# Tuning a nanobody against a Salinivibrio DUF2218 protein

The starting design is a 119-residue nanobody that sits on a largely helical surface of its target, a DUF2218 domain-containing protein from Salinivibrio. All structures and binding outcomes here are computed predictions, not measurements.

Target: MPSMTTMIESEHAPRYLQTLCRHFGRKVEASWDEQTGRVHFPAGVCDMQVQGTQLRFTCHADDEASLTLVTETVSSHIEMFARREALPHQWQCVADA

Starting design: QLQLVETGGGLVKPGGSLRLSCVVSGFPLSYPLMAWVRQAPGKELEWVSSILSLLDEIYYEDSVKGRFTISTDNAKNTLYLQMSSLKPEDTAVYYCARGPGFFTLSGYWGQGTQVTVSS

Predicted structure:
């Protein structure tokens, strides 16, 4: 199963987890607590984990096209909610299953 | 292959209306973030409007809010921009774009369609 991961660094990382999961949860299934989150998009799943000031995103999908849809959706919302803060990130392939 | 084809541009008088269409192939329109951007002669690219149908997210640049309406017909895989109360400053080449951001000018773009608002 294709997977990609990225990470953002911010002292606001816990707040971004809450904001992203709450936003996505308005329209799709999402569950989260103070340090983890999981969002079920039609094309795939995004897992989120906060560790200190790091917020890691790991996305999974059945094929590369679906994975691209998931990662693009996550990236666009990072940009929307953190646009007063430059949060560069690069998606990297994960050894798949 | 991914393709974005814009149509519906033309010459129109101030106060007039046009509807731009963007036929999308190679991906389902309802899922990715879609946008309209424009470039006026001698100007930099300007974001106009964005839509993500999956989450009911629609945004407009301030100067077009209330005059332009973005929408999709997911069955036809077509993105629309209904423009009304057109002004000379709306004169530009309009591009249909896909992601990655709501307010960014990056992503896949079509060839563009010319809109000219002139007396």
């Amino acid at each position: 199963m294709p997977s990609m991961t990225t990470m953002i660094e911010s002292e606001h990382a816990p707040r971004y987890l809450q904001t992203l999961c709450r936003h996505f949860g308005r329209k799709v299934e999402a569950s989260w607590d103070e340090q983890t989150g999981r969002v079920h998009f039609p094309a795939g799943v995004c897992d989120m984990q906060v560790q200190g000031t790091q917020l890691r995103f790991t996305c999974h999908a059945d094929d590369e096209a679906s994975l691209t849809l998931v990662t693009e959706t996550v990236s666009s919302h990072i940009e929307m909610f953190a646009r007063r803060e430059a949060l560069p990130h690069q998606w990297q392939c994960v050894a798949d299953a | 292959q991914l393709q974005l084809v814009e149509t519906g541009g033309g010459l129109v008088k101030p106060g007039g209306s046009l509807r731009l269409s963007c036929v999308v192939s190679g991906f389902p329109l309802s899922y990715p973030l879609m946008a309209w951007v424009r470039q006026a002669p001698g100007k930099e690219l300007e974001w106009v409007s964005s839509i993500l149908s999956l989450l009911d997210e629609i945004y407009y640049e301030d100067s077009v809010k209330g005059r332009f309406t973005i929408s999709t017909d997911n069955a036809k895989n077509t993105l629309y921009l209904q423009m009304s109360s057109l002004k000379p400053e709306d004169t530009a080449v309009y591009y249909c774009a896909r992601g990655p951001g709501f307010f960014t000018l990056s992503g896949y773009w079509g060839q563009g369609t010319q809109v000219t608002v002139s007396s």

Numbering is sequential along each chain, not by an antibody scheme. The binder's CDR1 loop rests Tyr31 and Pro32 on target Leu69. In CDR2, Leu55 lies against target Phe24 and Lys27, Asp56 pairs with that lysine, and Glu57 hydrogen-bonds to target His23 and His77. In CDR3, Arg98 forms a salt bridge with target Glu72, while Phe102 and Phe103 lie along the target from Ser76 to Arg83.

## Round 1

Is Leu52→Val with Leu55→Val beneficial, detrimental or neutral?

Prediction: Detrimental.

Binder Leu52 grazes target His77, and Leu55 covers target Phe24 and Lys27. Shorter valines may not reach these surfaces, but the variant has no reliable pose to inspect. The starting design remains the running best.

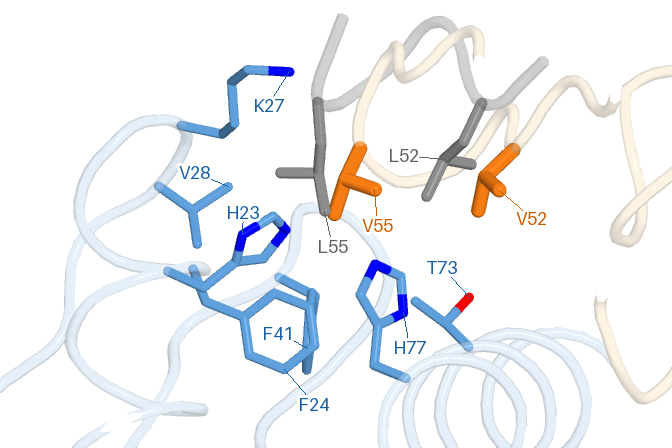
Leu55→Val and Leu52→Val, with old side chains gray, new ones orange, and target residues including Phe24, Lys27 and His77 blue. In every panel, a dashed line is a polar contact in that particular model; only those that persist from model to model count as bonds in the text.

## Round 2

How would you characterise binding after Leu55→Tyr and Glu57→Thr?

Prediction: Impaired binding.

Tyrosine brings a hydroxyl toward target Phe24, while threonine lacks the reach and charge that glutamate offers target His23 and His77. Either could be responsible, and the variant's placement is uncertain.

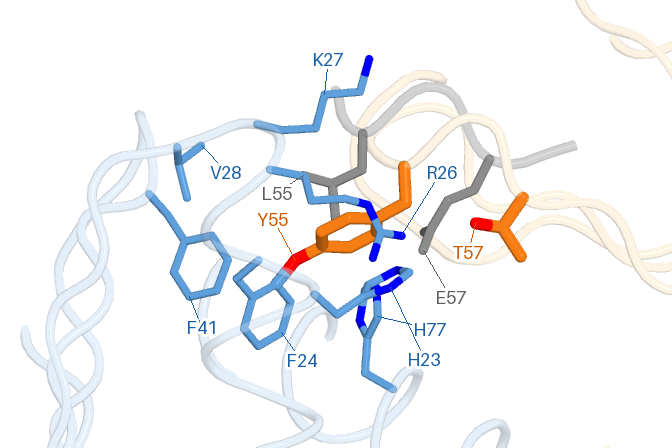
Leu55→Tyr and Glu57→Thr near target His23, Phe24, Lys27 and His77.

## Round 3

Can we order Leu55→Asp with Tyr59→Thr without worrying about losing binding?

Prediction: No, binding likely drops sharply.

No dependable pose emerges. A charge beside target Phe24 is plausibly costly to bury, and threonine removes the binder ring that rests on target Met80.

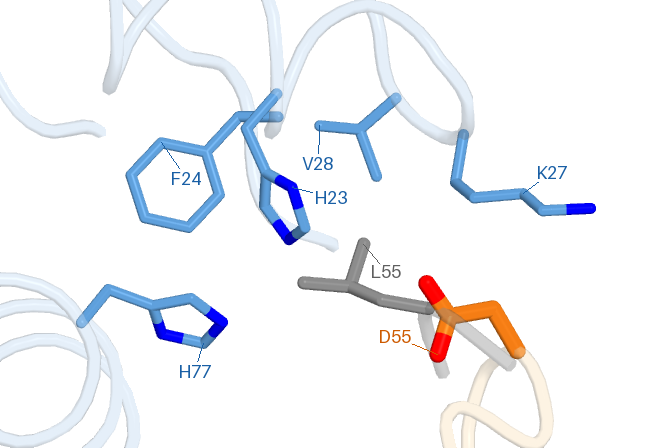
Leu55→Asp, laid onto the earlier pose, beside target Phe24 and Lys27.

## Round 4

Is the variant with Leu55→Phe and Pro100→Leu predicted to bind more strongly?

Prediction: Yes, it appears to bind more strongly.

Binder Phe55 keeps leucine's contacts, adds target Val28 and Phe41, and makes a backbone hydrogen bond to target Arg26. In CDR3, Leu100 only brushes target Ser76. The ring seems to fill a hydrophobic patch better, though neither mutation is tested alone. Both carry forward.

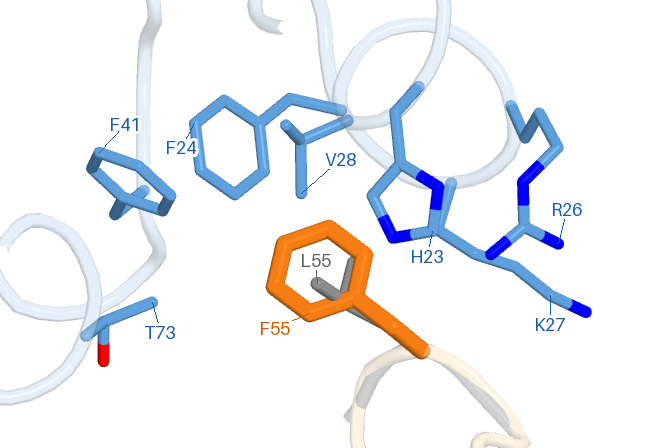
Leu55→Phe among target Phe24, Lys27, Val28 and Phe41.

## Round 5

Briefly: what do Arg98→Leu and Phe103→Gly do to binding?

Prediction: They impair it.

Binder Leu98 still touches target Glu72 but cannot form a salt bridge. Glycine gives up a light contact with target Glu79, and binder Phe102 loses its backbone hydrogen bond to that residue. Lost charge pairing and a looser loop may both contribute.

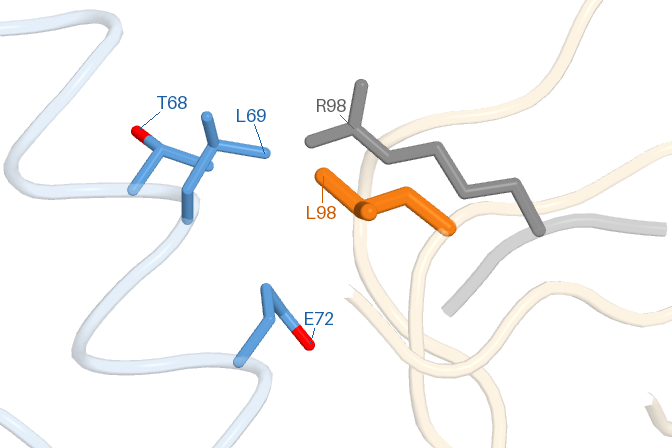
Arg98→Leu beside target Thr68, Leu69 and Glu72.

## Round 6

Which label fits Tyr59→Lys with Gly101→Lys: beneficial, detrimental or neutral?

Prediction: Detrimental.

Binder Tyr59 rests on target Met80, and Gly101 skims target Ser76 and Glu79. Neither lysine finds a steady partner. Binder Phe55 and Phe102 also lose their backbone hydrogen bonds, suggesting that both loops are disturbed.

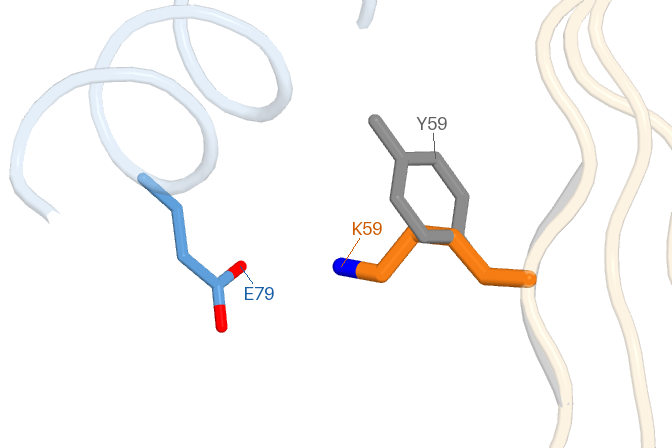
Tyr59→Lys with target Glu79, the old binder laid onto the new pose.

## Round 7

What is the binding outcome of Leu52→Phe?

Prediction: Improved binding.

Where leucine hardly reaches target His77, phenylalanine settles against both target Thr73 and His77. This single mutation earns the credit, probably because its broad ring fills space against the helix. It joins the running best.

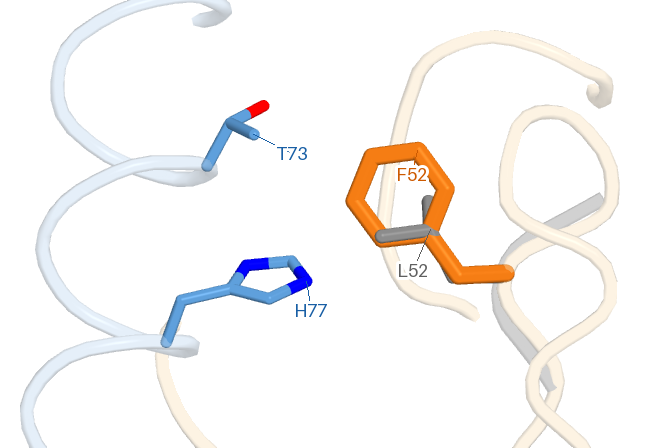
Leu52→Phe beside target Thr73 and His77.

## Round 8

Can we order Phe52→Val with Glu57→Asp and expect to keep binding?

Prediction: No, binding likely drops.

Valine keeps target His77 but loses target Thr73. Aspartate still hydrogen-bonds to both target histidines, though it now leans on target Met80 instead of their rings. Shortening both side chains may loosen the fit.

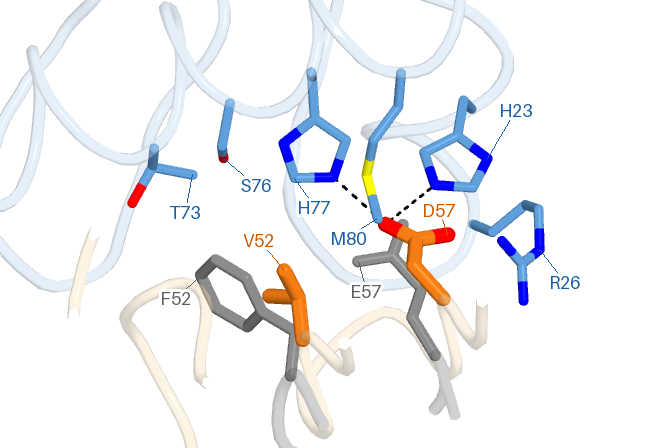
Glu57→Asp and Phe52→Val near target His23, Thr73, His77 and Met80.

## Round 9

Should Leu29→Val with Phe103→Trp bind the target more strongly?

Prediction: Yes, it appears to.

Binder position 29, in CDR1, has no steady target contact before or after. Tryptophan trades packing on target Arg83 for a faint touch on target Glu79, while binder Glu57 gains target Met80. These contacts do not readily explain the gain. Both mutations carry forward.

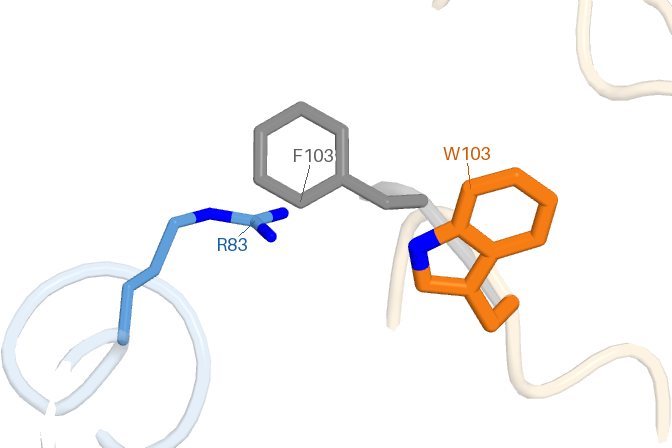
Phe103→Trp with target Arg83, the old binder laid onto the new pose.

## Round 10

Briefly: Tyr31→Phe, Phe55→His and binding?

Prediction: They impair it severely.

Binder Tyr31, which lies on target Pro42 and Leu69, loses its hydroxyl. Histidine puts a smaller, more polar ring where binder Phe55 meets target Phe24 and Phe41. That looks the likelier problem, but paired mutations and an unresolved pose leave it open.

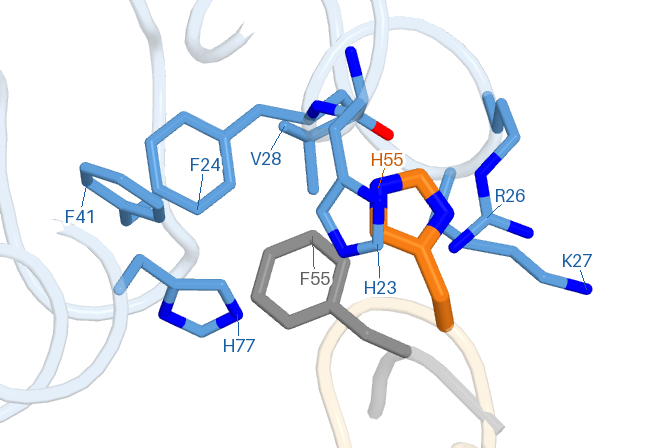
Phe55→His, laid onto the earlier pose, near target Phe24, Lys27 and Phe41.

## Round 11

Is Tyr31→His with Phe102→Tyr beneficial, detrimental or neutral?

Prediction: Roughly neutral.

Histidine preserves the contacts with target Pro42 and Leu69, and tyrosine grazes target Glu79 as phenylalanine does. Both positions seem to tolerate another ring. The running best stays as it is.

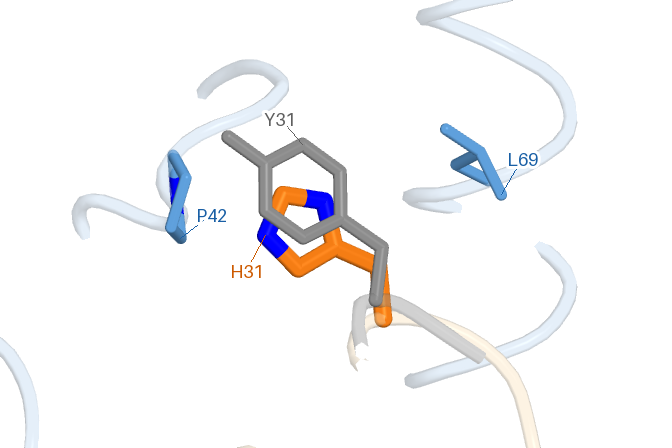
Tyr31→His beside target Pro42 and Leu69.

## Round 12

How would you characterise binding after Ser30→Arg and Glu57→Asp?

Prediction: Greatly impaired binding.

Neither residue at binder position 30 holds the target. Aspartate keeps its bond to target His23 and pairs with target Arg26, but loses target His77. The pose shifts, taking binder Tyr31 off target Pro42 and Leu69, and binder Phe52 off target Thr73. These losses apparently outweigh the new contacts.

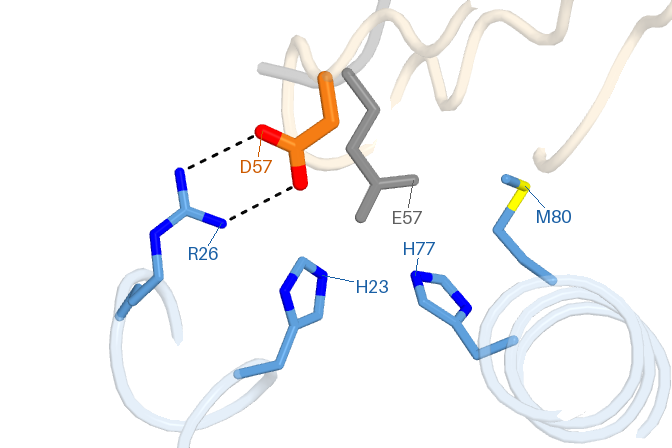
Glu57→Asp among target His23, Arg26, His77 and Met80.

## Round 13

Can we order Glu57→Asn with Phe102→Trp without risking binding?

Prediction: No, binding likely drops steeply.

Shorter, uncharged asparagine loses the hydrogen bonds to target His23 and His77. Binder Trp102 gains hydrogen bonds to target Ser76 and Glu79 and rests on target Met80, yet this seems unable to compensate.

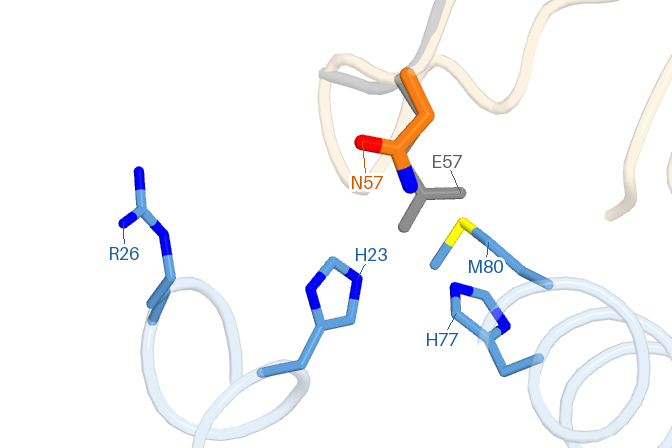
Glu57→Asn near target His23, His77 and Met80.

## Round 14

Is Glu57→Asp alone predicted to bind more strongly?

Prediction: No, it appears to bind more weakly.

Aspartate keeps both histidine hydrogen bonds and adds a salt bridge to target Arg26, while binder Pro32 leaves target Leu69. The contacts give no clear explanation. Perhaps making the same bonds with one less methylene strains the fit elsewhere.

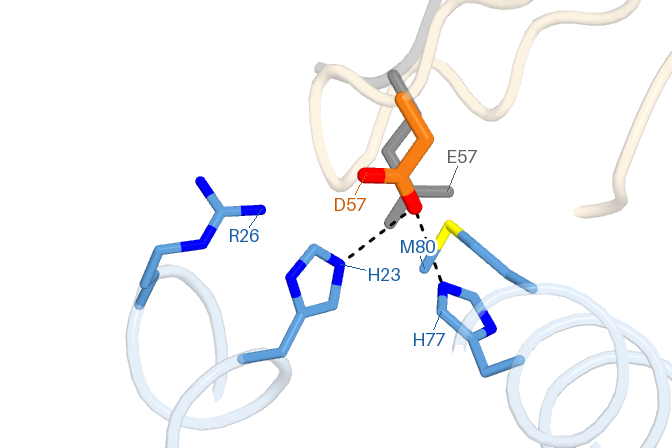
Glu57→Asp beside target His23, Arg26 and His77.

## Round 15

Briefly: what does Glu57→Met do to binding?

Prediction: It impairs it severely.

Methionine has similar length but no carboxylate for target His23 and His77, and the variant cannot be placed reliably. Reach alone is apparently insufficient.

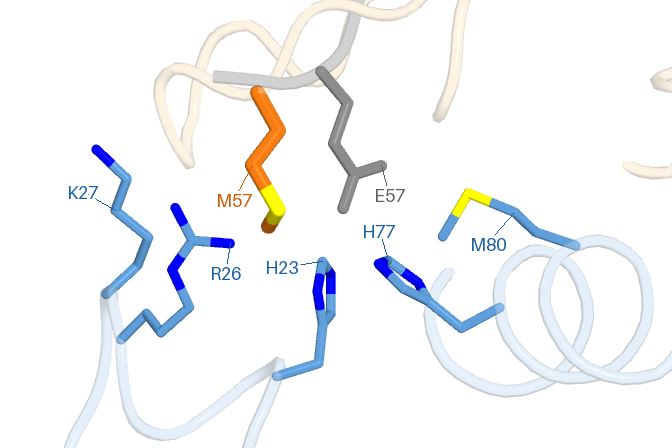
Glu57→Met near target His23 and His77.

## Round 16

Which label fits Gly99→Leu with Trp103→Phe: beneficial, detrimental or neutral?

Prediction: Strongly beneficial.

Where tryptophan only grazes target Glu79, the restored phenylalanine lies against target Glu79, Met80 and Arg83. Binder Phe102 regains target Ser76 and His77. Binder Leu99, like the glycine, has no steady target contact, though it may help shape CDR3. The two effects cannot be separated, and both mutations carry forward.

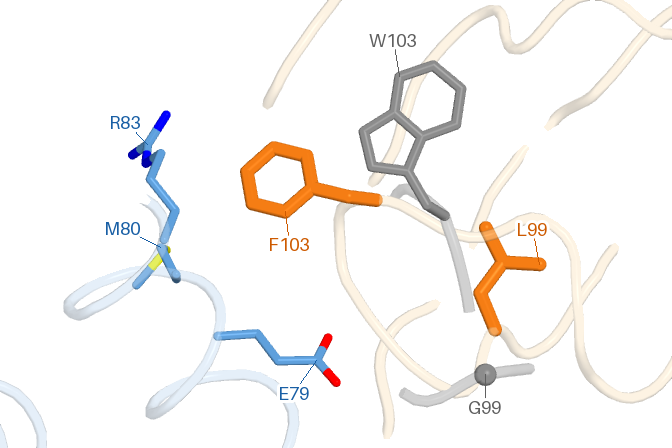
Trp103→Phe and Gly99→Leu with target Glu79, Met80 and Arg83.

## Round 17

What is the binding outcome of Pro32→Val?

Prediction: Improved binding.

Proline rests on target Leu69, whereas valine only skims it and target Glu72. Binder Tyr31 also loses target Ala43 and Leu69. The contacts do not explain the gain, though removing proline may relax the CDR1 backbone. The mutation is kept.

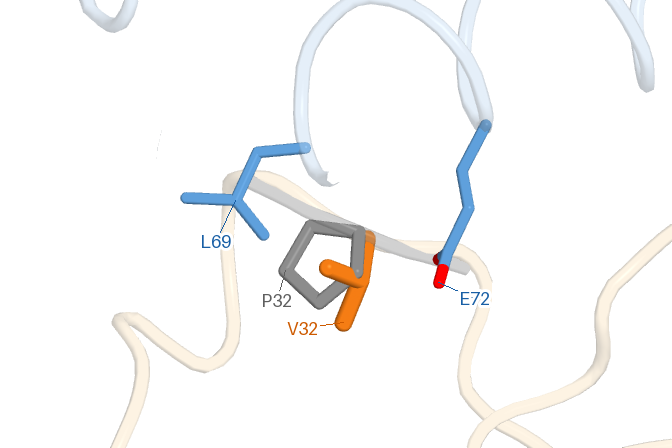
Pro32→Val beside target Leu69 and Glu72.

## Round 18

Can we order Arg98→His with Phe103→Val without worrying about binding?

Prediction: No, binding likely drops.

The salt bridge to target Glu72 becomes a hydrogen bond. Binder Val103 gains a backbone hydrogen bond to target Glu79 but no longer reaches target Arg83. Either the lost charge or the lost ring could matter.

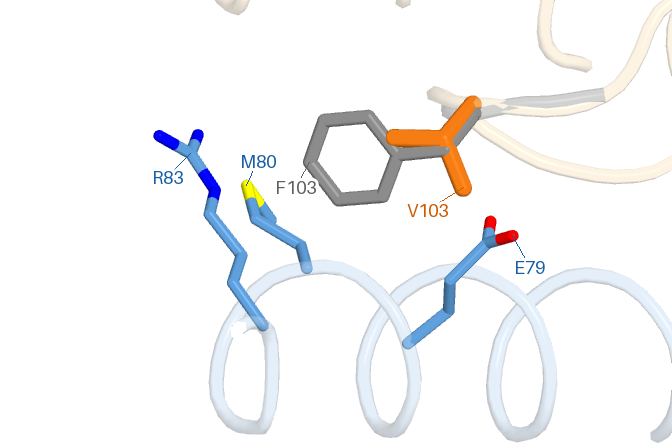
Phe103→Val near target Glu79, Met80 and Arg83.

## What this target wants

The overall best is the design from round 17, predicted to bind far better than the start. It carries Leu29→Val, Pro32→Val, Leu52→Phe, Leu55→Phe, Gly99→Leu and Pro100→Leu.

Final design: QLQLVETGGGLVKPGGSLRLSCVVSGFPVSYVLMAWVRQAPGKELEWVSSIFSLFDEIYYEDSVKGRFTISTDNAKNTLYLQMSSLKPEDTAVYYCARLLGFFTLSGYWGQGTQVTVSS

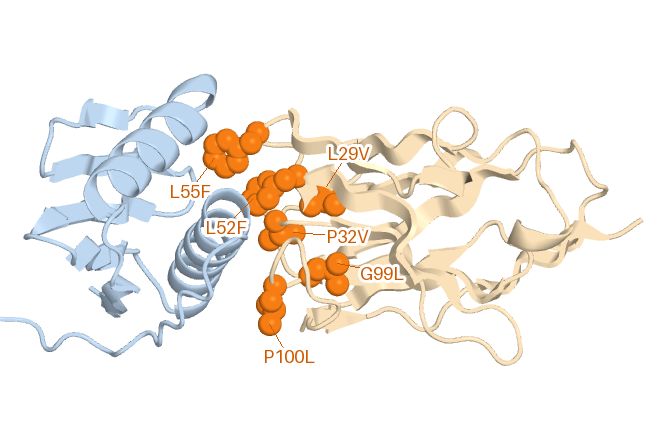
The final complex, with the target pale blue, the binder pale orange and side chains that differ from the start as orange spheres.

The predictions favor an interface centred on CDR2, with Phe52 against target Thr73 and His77, and Phe55 in the hydrophobic patch of target Phe24, Val28 and Phe41. Binder Glu57 appears to need both its length and its carboxylate for target His23 and His77. Binder Leu54 and Asp56 also make contact but are never varied.

In CDR3, they favor Arg98 opposite target Glu72 and aromatic rings at 102 and 103, although that evidence comes from paired mutations. In CDR1, they favor valine over proline at 32 despite its sparse contact.

They argue against shortening or neutralising binder Glu57 and, less directly, against small or polar residues at 55, small ones at 52 or 103, and replacing Tyr59 or Arg98.